Editing an antibody against a DUF6547 family protein

A tryptophan on a helix, right beside an arginine, marks our site on a DUF6547 family protein from Paenibacillus harenae. Around the pair lie several glutamates and a loop containing a cysteine and a proline. Our binder is an antibody Fv. Every structure and binding effect here is computed, and none is measured in a laboratory.

The target: MDKTANEKYKTMIDDLVTLRYASHHRWILEQCWPESSEFENINEVLNGFTLEQKQTIALIAQNARDSGIHDVLLYLSNKIIAGSLEISMDGIQLLPELFEDGMHSDWEYRHEGE

The starting design: VH: EVQLQQSGPVLVKPGASVKISCKASGYKFTNYYMHWVRQSNGKSLEWIGRIYPNNGDTSYKHNFKDKASLTVDKSSSTAYMELHSLTSEDSAVYYCARINFDYWGQGTTLTVSS VL: QAVVTQESALTTSPGETVTLTCRSSTGAVAGHGFVNWVQEKPDHLFTGLIAGFSYRLPGVPARFSGSLIGDKAALTITGAQTEDEAIYFCALDYIEDVVFGGGTKLTVL

A model of the two together, with the target as the first chain:
Amino acid sequence: MDKTANEKYKTMIDDLVTLRYASHHRWILEQCWPESSEFENINEVLNGFTLEQKQTIALIAQNARDSGIHDVLLYLSNKIIAGSLEISMDGIQLLPELFEDGMHSDWEYRHEGE
Amino acid sequence: EVQLQQSGPVLVKPGASVKISCKASGYKFTNYYMHWVRQSNGKSLEWIGRIYPNNGDTSYKHNFKDKASLTVDKSSSTAYMELHSLTSEDSAVYYCARINFDYWGQGTTLTVSS
Amino acid sequence: QAVVTQESALTTSPGETVTLTCRSSTGAVAGHGFVNWVQEKPDHLFTGLIAGFSYRLPGVPARFSGSLIGDKAALTITGAQTEDEAIYFCALDYIEDVVFGGGTKLTVL
Repeated sequence: MDKTANEKYKTMIDDLVTLRYASHHRWILEQCWPESSEFENINEVLNGFTLEQKQTIALIAQNARDSGIHDVLLYLSNKIIAGSLEISMDGIQLLPELFEDGMHSDWEYRHEGE
Repeated sequence: EVQLQQSGPVLVKPGASVKISCKASGYKFTNYYMHWVRQSNGKSLEWIGRIYPNNGDTSYKHNFKDKASLTVDKSSSTAYMELHSLTSEDSAVYYCARINFDYWGQGTTLTVSS
Repeated sequence: QAVVTQESALTTSPGETVTLTCRSSTGAVAGHGFVNWVQEKPDHLFTGLIAGFSYRLPGVPARFSGSLIGDKAALTITGAQTEDEAIYFCALDYIEDVVFGGGTKLTVL
């Protein structure tokens, strides 16, 4: 029982590590950002940057994405630990004792060194 | 309003070449990649290639490298695809599609018949 | 030579949630590429829905969302409507290559 729940938890964390992958790097380097009502002419602006500038922007975008994932996982961890939120995977409840250092930290450790 | 208007249906004999046009309006033509895709039997989609109108850079799917030639005319905001050495297997509906496939032309039916 | 696989057909009912998936024969879709989602309605009317796994394009109803689930890309329709009956393609966009899935025919009864 705990073995199955632990396997489900680890799978969830591994799936959440894959959320780090984004198209932003390619969109920035190739000036192919999708149409946006918030930013007109983004592709024209990107086309005016050097490769080094685009690479820096892509790194900033990746760091912002990682921070967003971290903050959501921290929020969910705290709510689950407090008993205010319950999550289940395939009908198996994922209880707080499955967390090593919280979902945000477990996620961070899983992708560190990459 | 973004619109992609393609040239009309084409009937040609085997061995011929044909040039299909895609006139863009409602956006800055040079800021957005243009893709070409064909659909056979009303279901399968095959990517042919793309062109960046800003500088004319092209990429082709390997099996279309000798079949298709992509060009643009910036002054008329028109993309072109020339198809060479046509056979009956090239009979399909051909589409232009912008950047991340957000907007598509209405399609151009190509019939290669003896 | 990557093969991109989608469910050939799915059936749902108005108001239900349905998820379409997109898998690559070469492994996780998130590796070196990204996935776009396209809708084909009758009379060959193609419209983009999702760019880059999860970016909902302007004008696309909020019930459409794109995501990654493990090694697959997913398109979820939350509260399906009868007008969502269509064929849905995923396009796996690699550097200098794009591979379309075979399309999923969604029926809404």

Numbering is sequential along each chain. Binder residues are marked heavy or light, and all others belong to the target. At the outset, the light chain lies against Arg26, Trp27 and Pro34, while the heavy chain reaches Cys32 and forms salt bridges with Glu30, Glu35 and Glu44. Each variant is compared with the working design, the best so far.

Can heavy Y33W with light I95K be regarded as beneficial? No, the pair is predicted to be very detrimental. Heavy Tyr33 hydrogen-bonds to the Glu30 backbone and rests against Glu30 and Cys32, while light Ile95 leans on Arg26. The variant has no reliable pose. Lysine beside arginine could be repelled, but we cannot separate the edits.

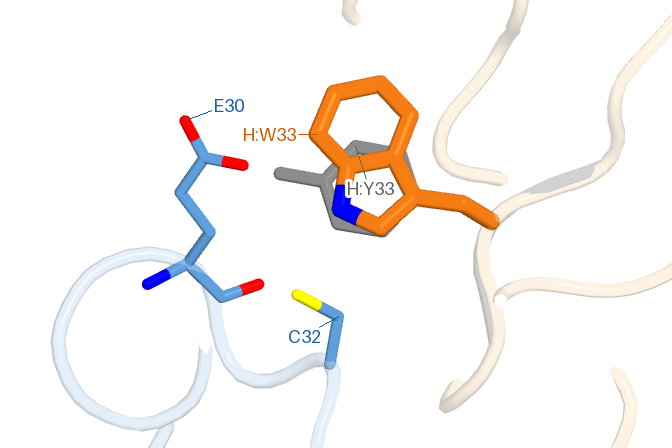
Heavy Y33W laid onto the earlier pose near Glu30 and Cys32, with the old side chain gray, the new one orange and target residues blue. These views use one predicted model apiece and draw its polar contacts as dashes; a bond that most other predictions lack is treated as absent in the text.

Do heavy N31S and heavy D102S affect how the antibody binds? They seem to: predicted binding weakens sharply. Heavy Asn31 sits against Glu44, and heavy Asp102 lies near the similarly charged Glu35. Removing that repulsion sounds helpful, yet no convincing complex emerges, and the contacts leave the reason open.

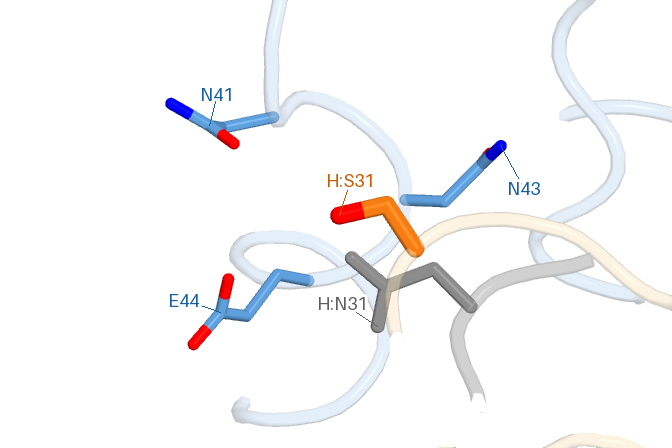
Heavy N31S with Asn41, Asn43 and Glu44.

Frankly, is heavy N31D with light A51K bad news? Yes, modelled binding suffers badly, and the pose is uncertain. Aspartate would bring negative charge up to Glu44. Light Ala51, a framework residue, nestles against Trp27 and Pro34, where a long, charged lysine may not fit.

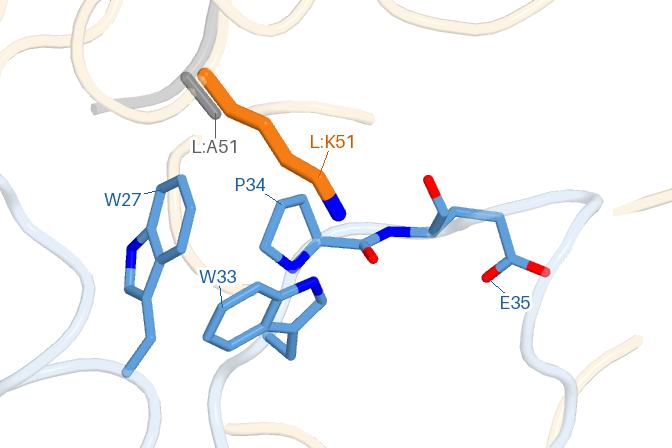
Light A51K laid onto the earlier pose by the target's Trp27, Trp33, Pro34 and Glu35.

Can we count heavy Y33G with light F53V as beneficial? No, the predicted effect is inconsequential. Heavy Gly33 keeps no lasting contact, and light position 53 merely trades a brush with Tyr21 for one with Ser23. Heavy Arg50 loses its salt bridge to Glu30, and light Ala51 leaves Trp27. New backbone hydrogen bonds, from heavy Thr30 to Asn47 and heavy Asn31 to Asn43, may compensate. We keep the starting design.

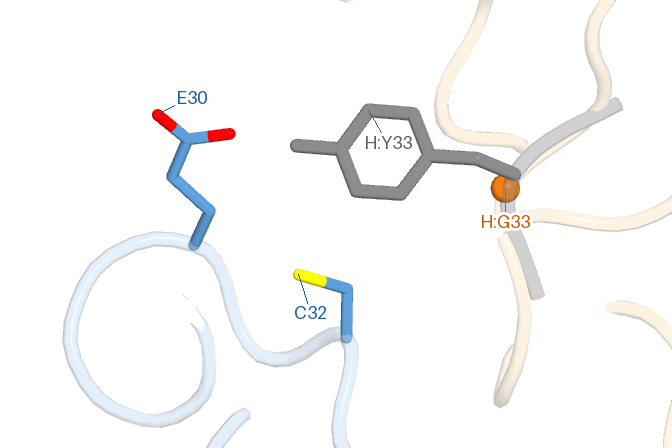
Heavy Y33G with Glu30 and Cys32.

Tell me, do heavy Y52L and light D93N affect binding? Apparently so: it weakens greatly in the prediction, with no dependable pose. Heavy Tyr52 only grazes Gln31 and Asn47, but light Asp93 holds Arg26 by a salt bridge and a backbone hydrogen bond. Neutral asparagine cannot supply that charge, making it the likelier culprit.

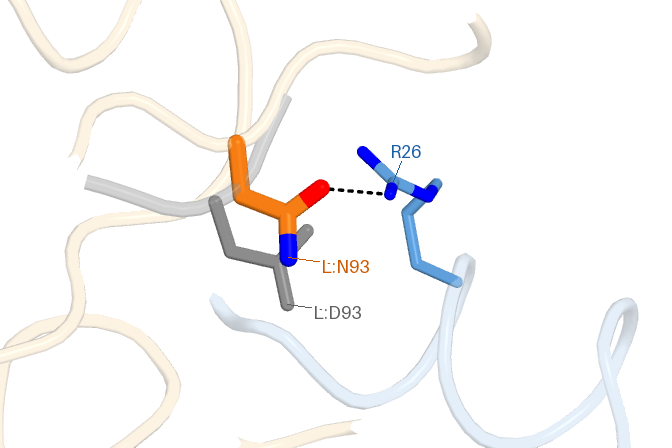
Light D93N with Arg26.

Is heavy N31R with light L57M bad news? Yes, computed binding falls steeply. Replacing heavy Asn31 with arginine could complement Glu44, and light Leu57 hardly reaches Pro34. Still, the variant finds no settled placement, and these contacts do not tell us why.

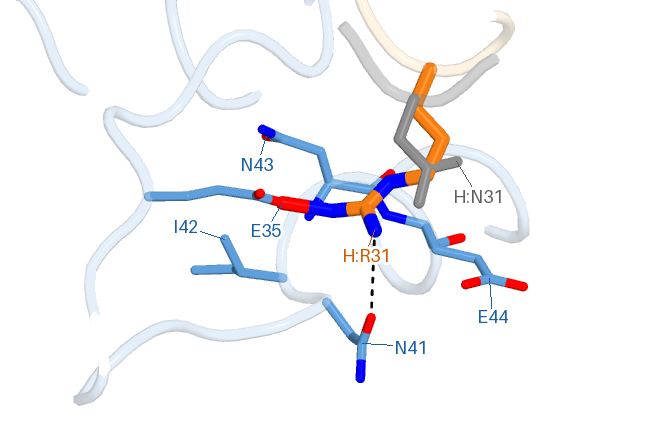
Heavy N31R with Glu35, Asn41, Asn43 and Glu44.

Does engagement benefit from heavy N54G with light I95L? No, the prediction is strongly unfavorable, and the pose is unresolved. Heavy Asn54 just skims Asn47, whereas light Ile95 lies against Arg26. Leucine is similarly hydrophobic but branches differently, so shape may matter here.

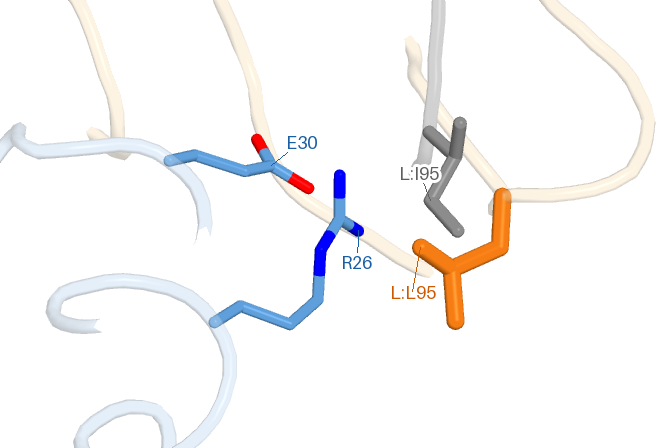
Light I95L with Arg26 and Glu30.

Do light G52K and light F53L change how the antibody binds? They seem to: modelled binding is far weaker, without a credible pose. Light Gly52 is at the edge of Ser23 and Trp27, and light Phe53 brushes Tyr21. A glycine with little contact may still provide clearance or a backbone turn that lysine cannot.

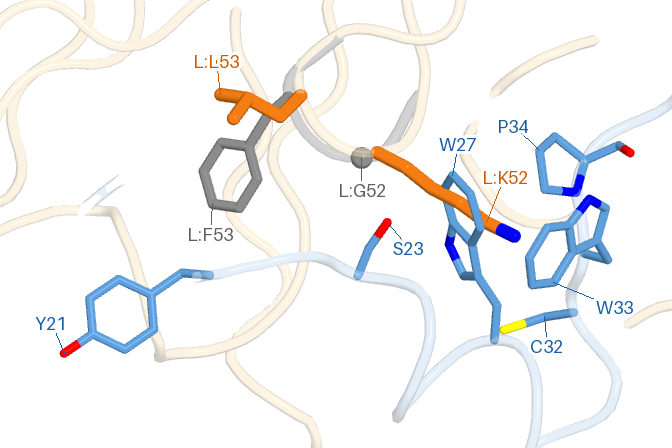
Light G52K and F53L laid onto the earlier pose near Tyr21, Ser23, Trp27 and Pro34.

Honestly, are heavy Y32F and heavy Y33F bad news? Yes, predicted binding suffers heavily, and no firm pose remains. Each edit removes a hydroxyl from a ring. Heavy Tyr32 hydrogen-bonds to Glu35 and heavy Tyr33 to the Glu30 backbone. Since the variant with glycine at heavy 33 holds up, suspicion leans toward heavy 32 or the combination.

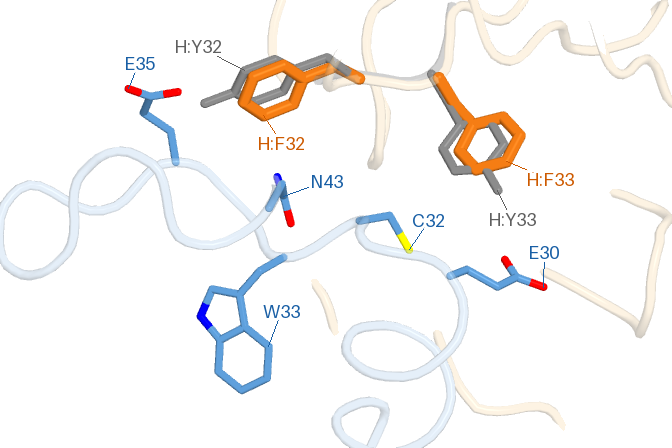
Heavy Y32F and Y33F laid onto the earlier pose near Glu30, Cys32 and Glu35.

Can heavy Y33W with heavy N100H be regarded as beneficial? Yes, the pair is predicted to help. Heavy Trp33 retains the Glu30 backbone hydrogen bond and the Cys32 contact, though it no longer nestles against Glu30. Heavy His100 keeps the asparagine's bond to the Cys32 backbone and adds packing against Trp27 and Pro34, plausibly because its ring offers both hydrogen bonding and a flat face. Heavy Asn31 also gains a backbone bond to Asn43, and heavy Tyr52 settles against Asn47. The credit is shared, and both edits enter the working design.

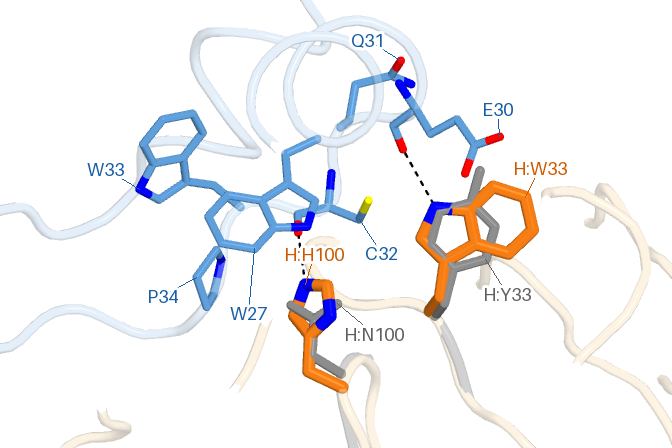
Heavy N100H and Y33W with Trp27, Glu30, Cys32 and Pro34.

Do heavy Y32K and light G33F affect binding? They appear to: predicted binding weakens. Heavy Tyr32, by now resting against Glu35, gives way to a lysine that forms a salt bridge there. But heavy Arg98 loses its own bridge to Glu35, so the lysine may simply displace it. Light Gly33's backbone bond to Tyr21 is replaced by a faint phenylalanine contact with Arg26, and heavy Trp33 leaves Cys32.

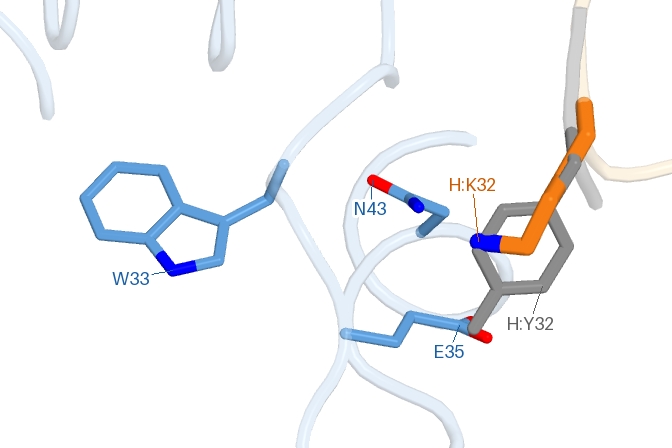
Heavy Y32K with the target's Trp33, Glu35 and Asn43.

Is heavy N54G with light Y94A bad news? No, good news: modelled binding rises. Heavy position 54 gives up its slight contact with Asn47, and light position 94 grazes Arg26 as before. Heavy Asn55 gains a hydrogen bond to Asn47 as heavy Tyr52 loses one, perhaps because glycine lets the loop adjust. Heavy Asn31 leaves Glu44 and light Gly33 loses its Tyr21 bond, so the contacts explain the gain poorly. Both edits join the working design. Heavy N54G's earlier setback may therefore reflect its partner, light I95L, or the different background.

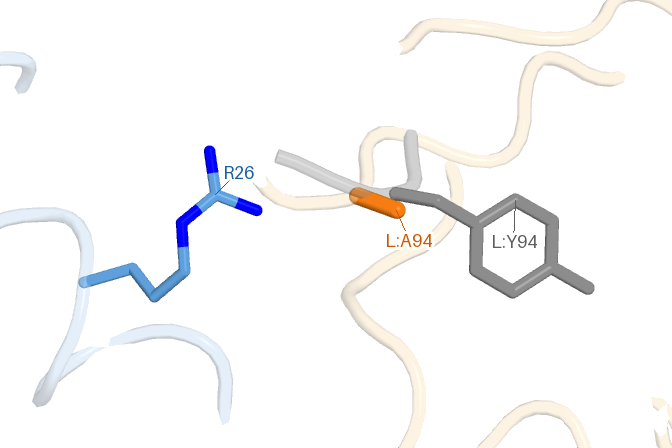
Light Y94A with Arg26.

Would you call heavy Y52M with light F53L beneficial? No, it is computed to be highly detrimental. Heavy Tyr52 lies against Gln31 and Asn47, whereas methionine only brushes Glu30. Light position 53 stays marginal. Heavy Asn31, Tyr32 and Trp33 lose contacts with Asn43, Glu35 and Cys32 respectively, suggesting a wider loosening.

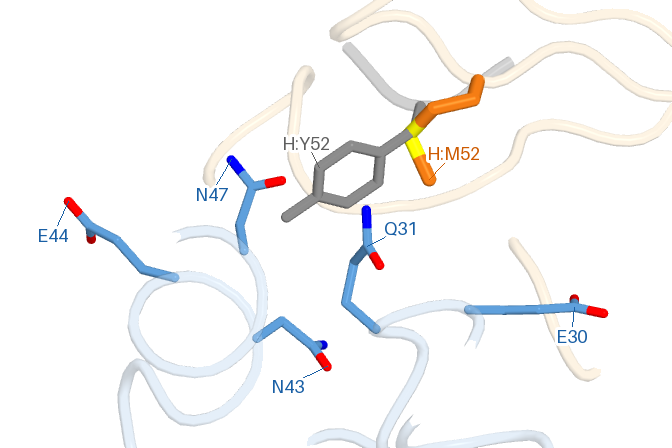
Heavy Y52M with Glu30, Gln31 and Asn47.

Do heavy I99A and light A51K alter binding? It seems so: predicted binding drops sharply, with no trustworthy pose. Alanine shortens heavy Ile99, which covers Cys32, and lysine again replaces light Ala51 beside Trp27. Both variants carrying that lysine fare badly, which suggests crowding, although neither isolates it.

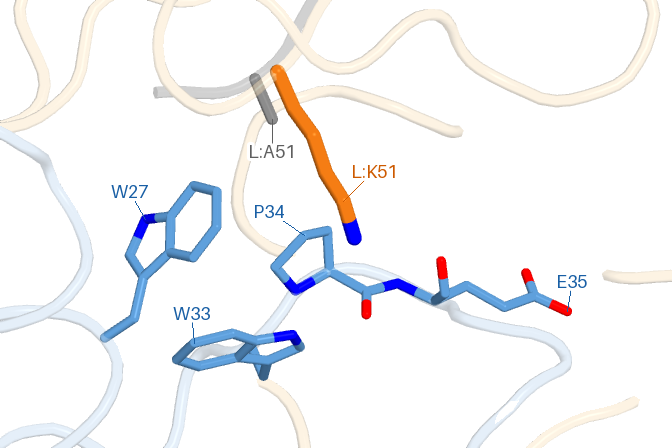
Light A51K laid onto the earlier pose beside the target's Trp27, Trp33, Pro34 and Glu35.

Plainly, is heavy Y52T with light L57Y bad news? No, the predicted news is neutral. Heavy Thr52 abandons the tyrosine's contacts, and light Tyr57 skims Pro34 as leucine does. Polar links to Glu30 and Asn47 disappear, perhaps offset as heavy His100 meets Cys32 more closely and light Ala51 meets Pro34. A ring at heavy 52 thus looks dispensable, but the working design stands.

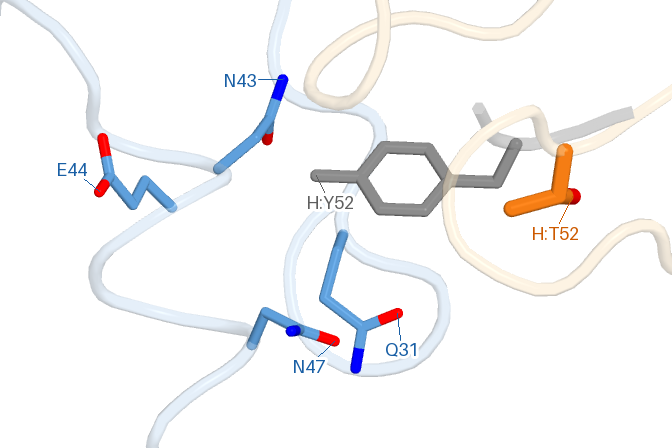
Heavy Y52T with Gln31 and Asn47.

Can light F34G with light P58K be regarded as beneficial? No, it is predicted to do great harm. Light Phe34 spans Ser23, Arg26 and Trp27, while glycine scarcely reaches Ser23. Where light Pro58 rests on Glu35, lysine makes a backbone-to-backbone hydrogen bond and contacts Ser36. Heavy-chain contacts reshuffle, and heavy Lys28 loses its Glu44 salt bridge. The missing aromatic ring is the likelier cause.

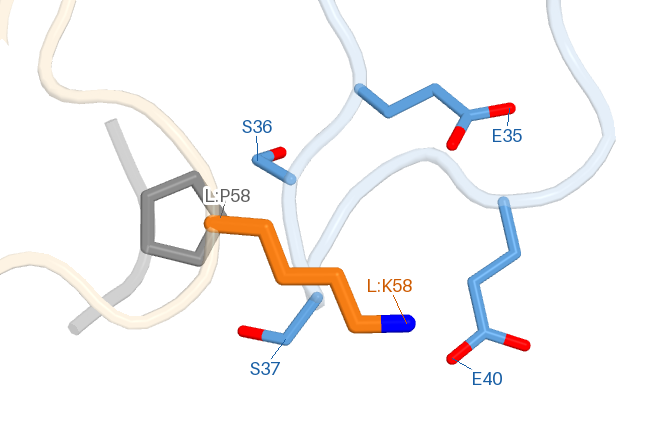
Light P58K with Glu35, Ser36 and Glu40.

The best design carries heavy Y33W, N54G and N100H with light Y94A. It is predicted to bind far better than the start, with moderate confidence in its interface.

Its sequence: VH: EVQLQQSGPVLVKPGASVKISCKASGYKFTNYWMHWVRQSNGKSLEWIGRIYPGNGDTSYKHNFKDKASLTVDKSSSTAYMELHSLTSEDSAVYYCARIHFDYWGQGTTLTVSS VL: QAVVTQESALTTSPGETVTLTCRSSTGAVAGHGFVNWVQEKPDHLFTGLIAGFSYRLPGVPARFSGSLIGDKAALTITGAQTEDEAIYFCALDAIEDVVFGGGTKLTVL

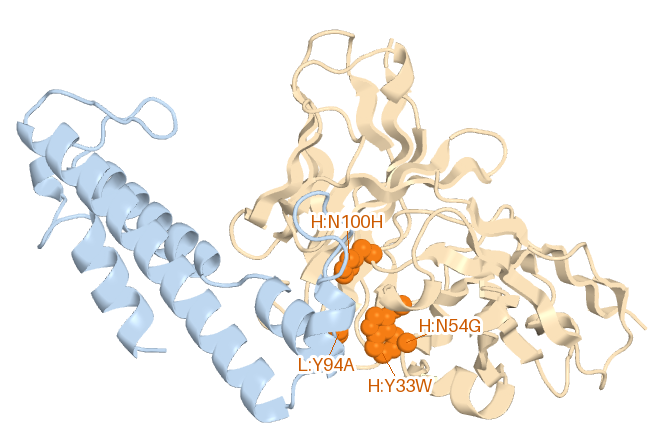
The final complex, with the target pale blue, the binder pale orange and side chains that differ from the start as orange spheres.

What does this target want? The predictions favor rings around Trp27 and Pro34, supplied by light Phe34, light Tyr55 and heavy His100, with a small residue at light 51. They favor hydrophobic cover for Cys32 from heavy Ile99 and Trp33, plus hydrogen bonds to the Glu30 and Cys32 backbones. Arg26 is best met by acidic light Asp93 and branched light Ile95. Heavy Arg50, Arg98 and Lys28 answer Glu30, Glu35 and Glu44, while heavy Asn31 and Asn55 suit the target's asparagines, and heavy Tyr32 rests on Glu35.

Because the edits come in pairs, the warnings are inferences. The predictions discourage lysine at light 51 or 52, replacing heavy Asn31, heavy Tyr32 or light Ile95, neutralizing light Asp93, and stripping the ring from light Phe34.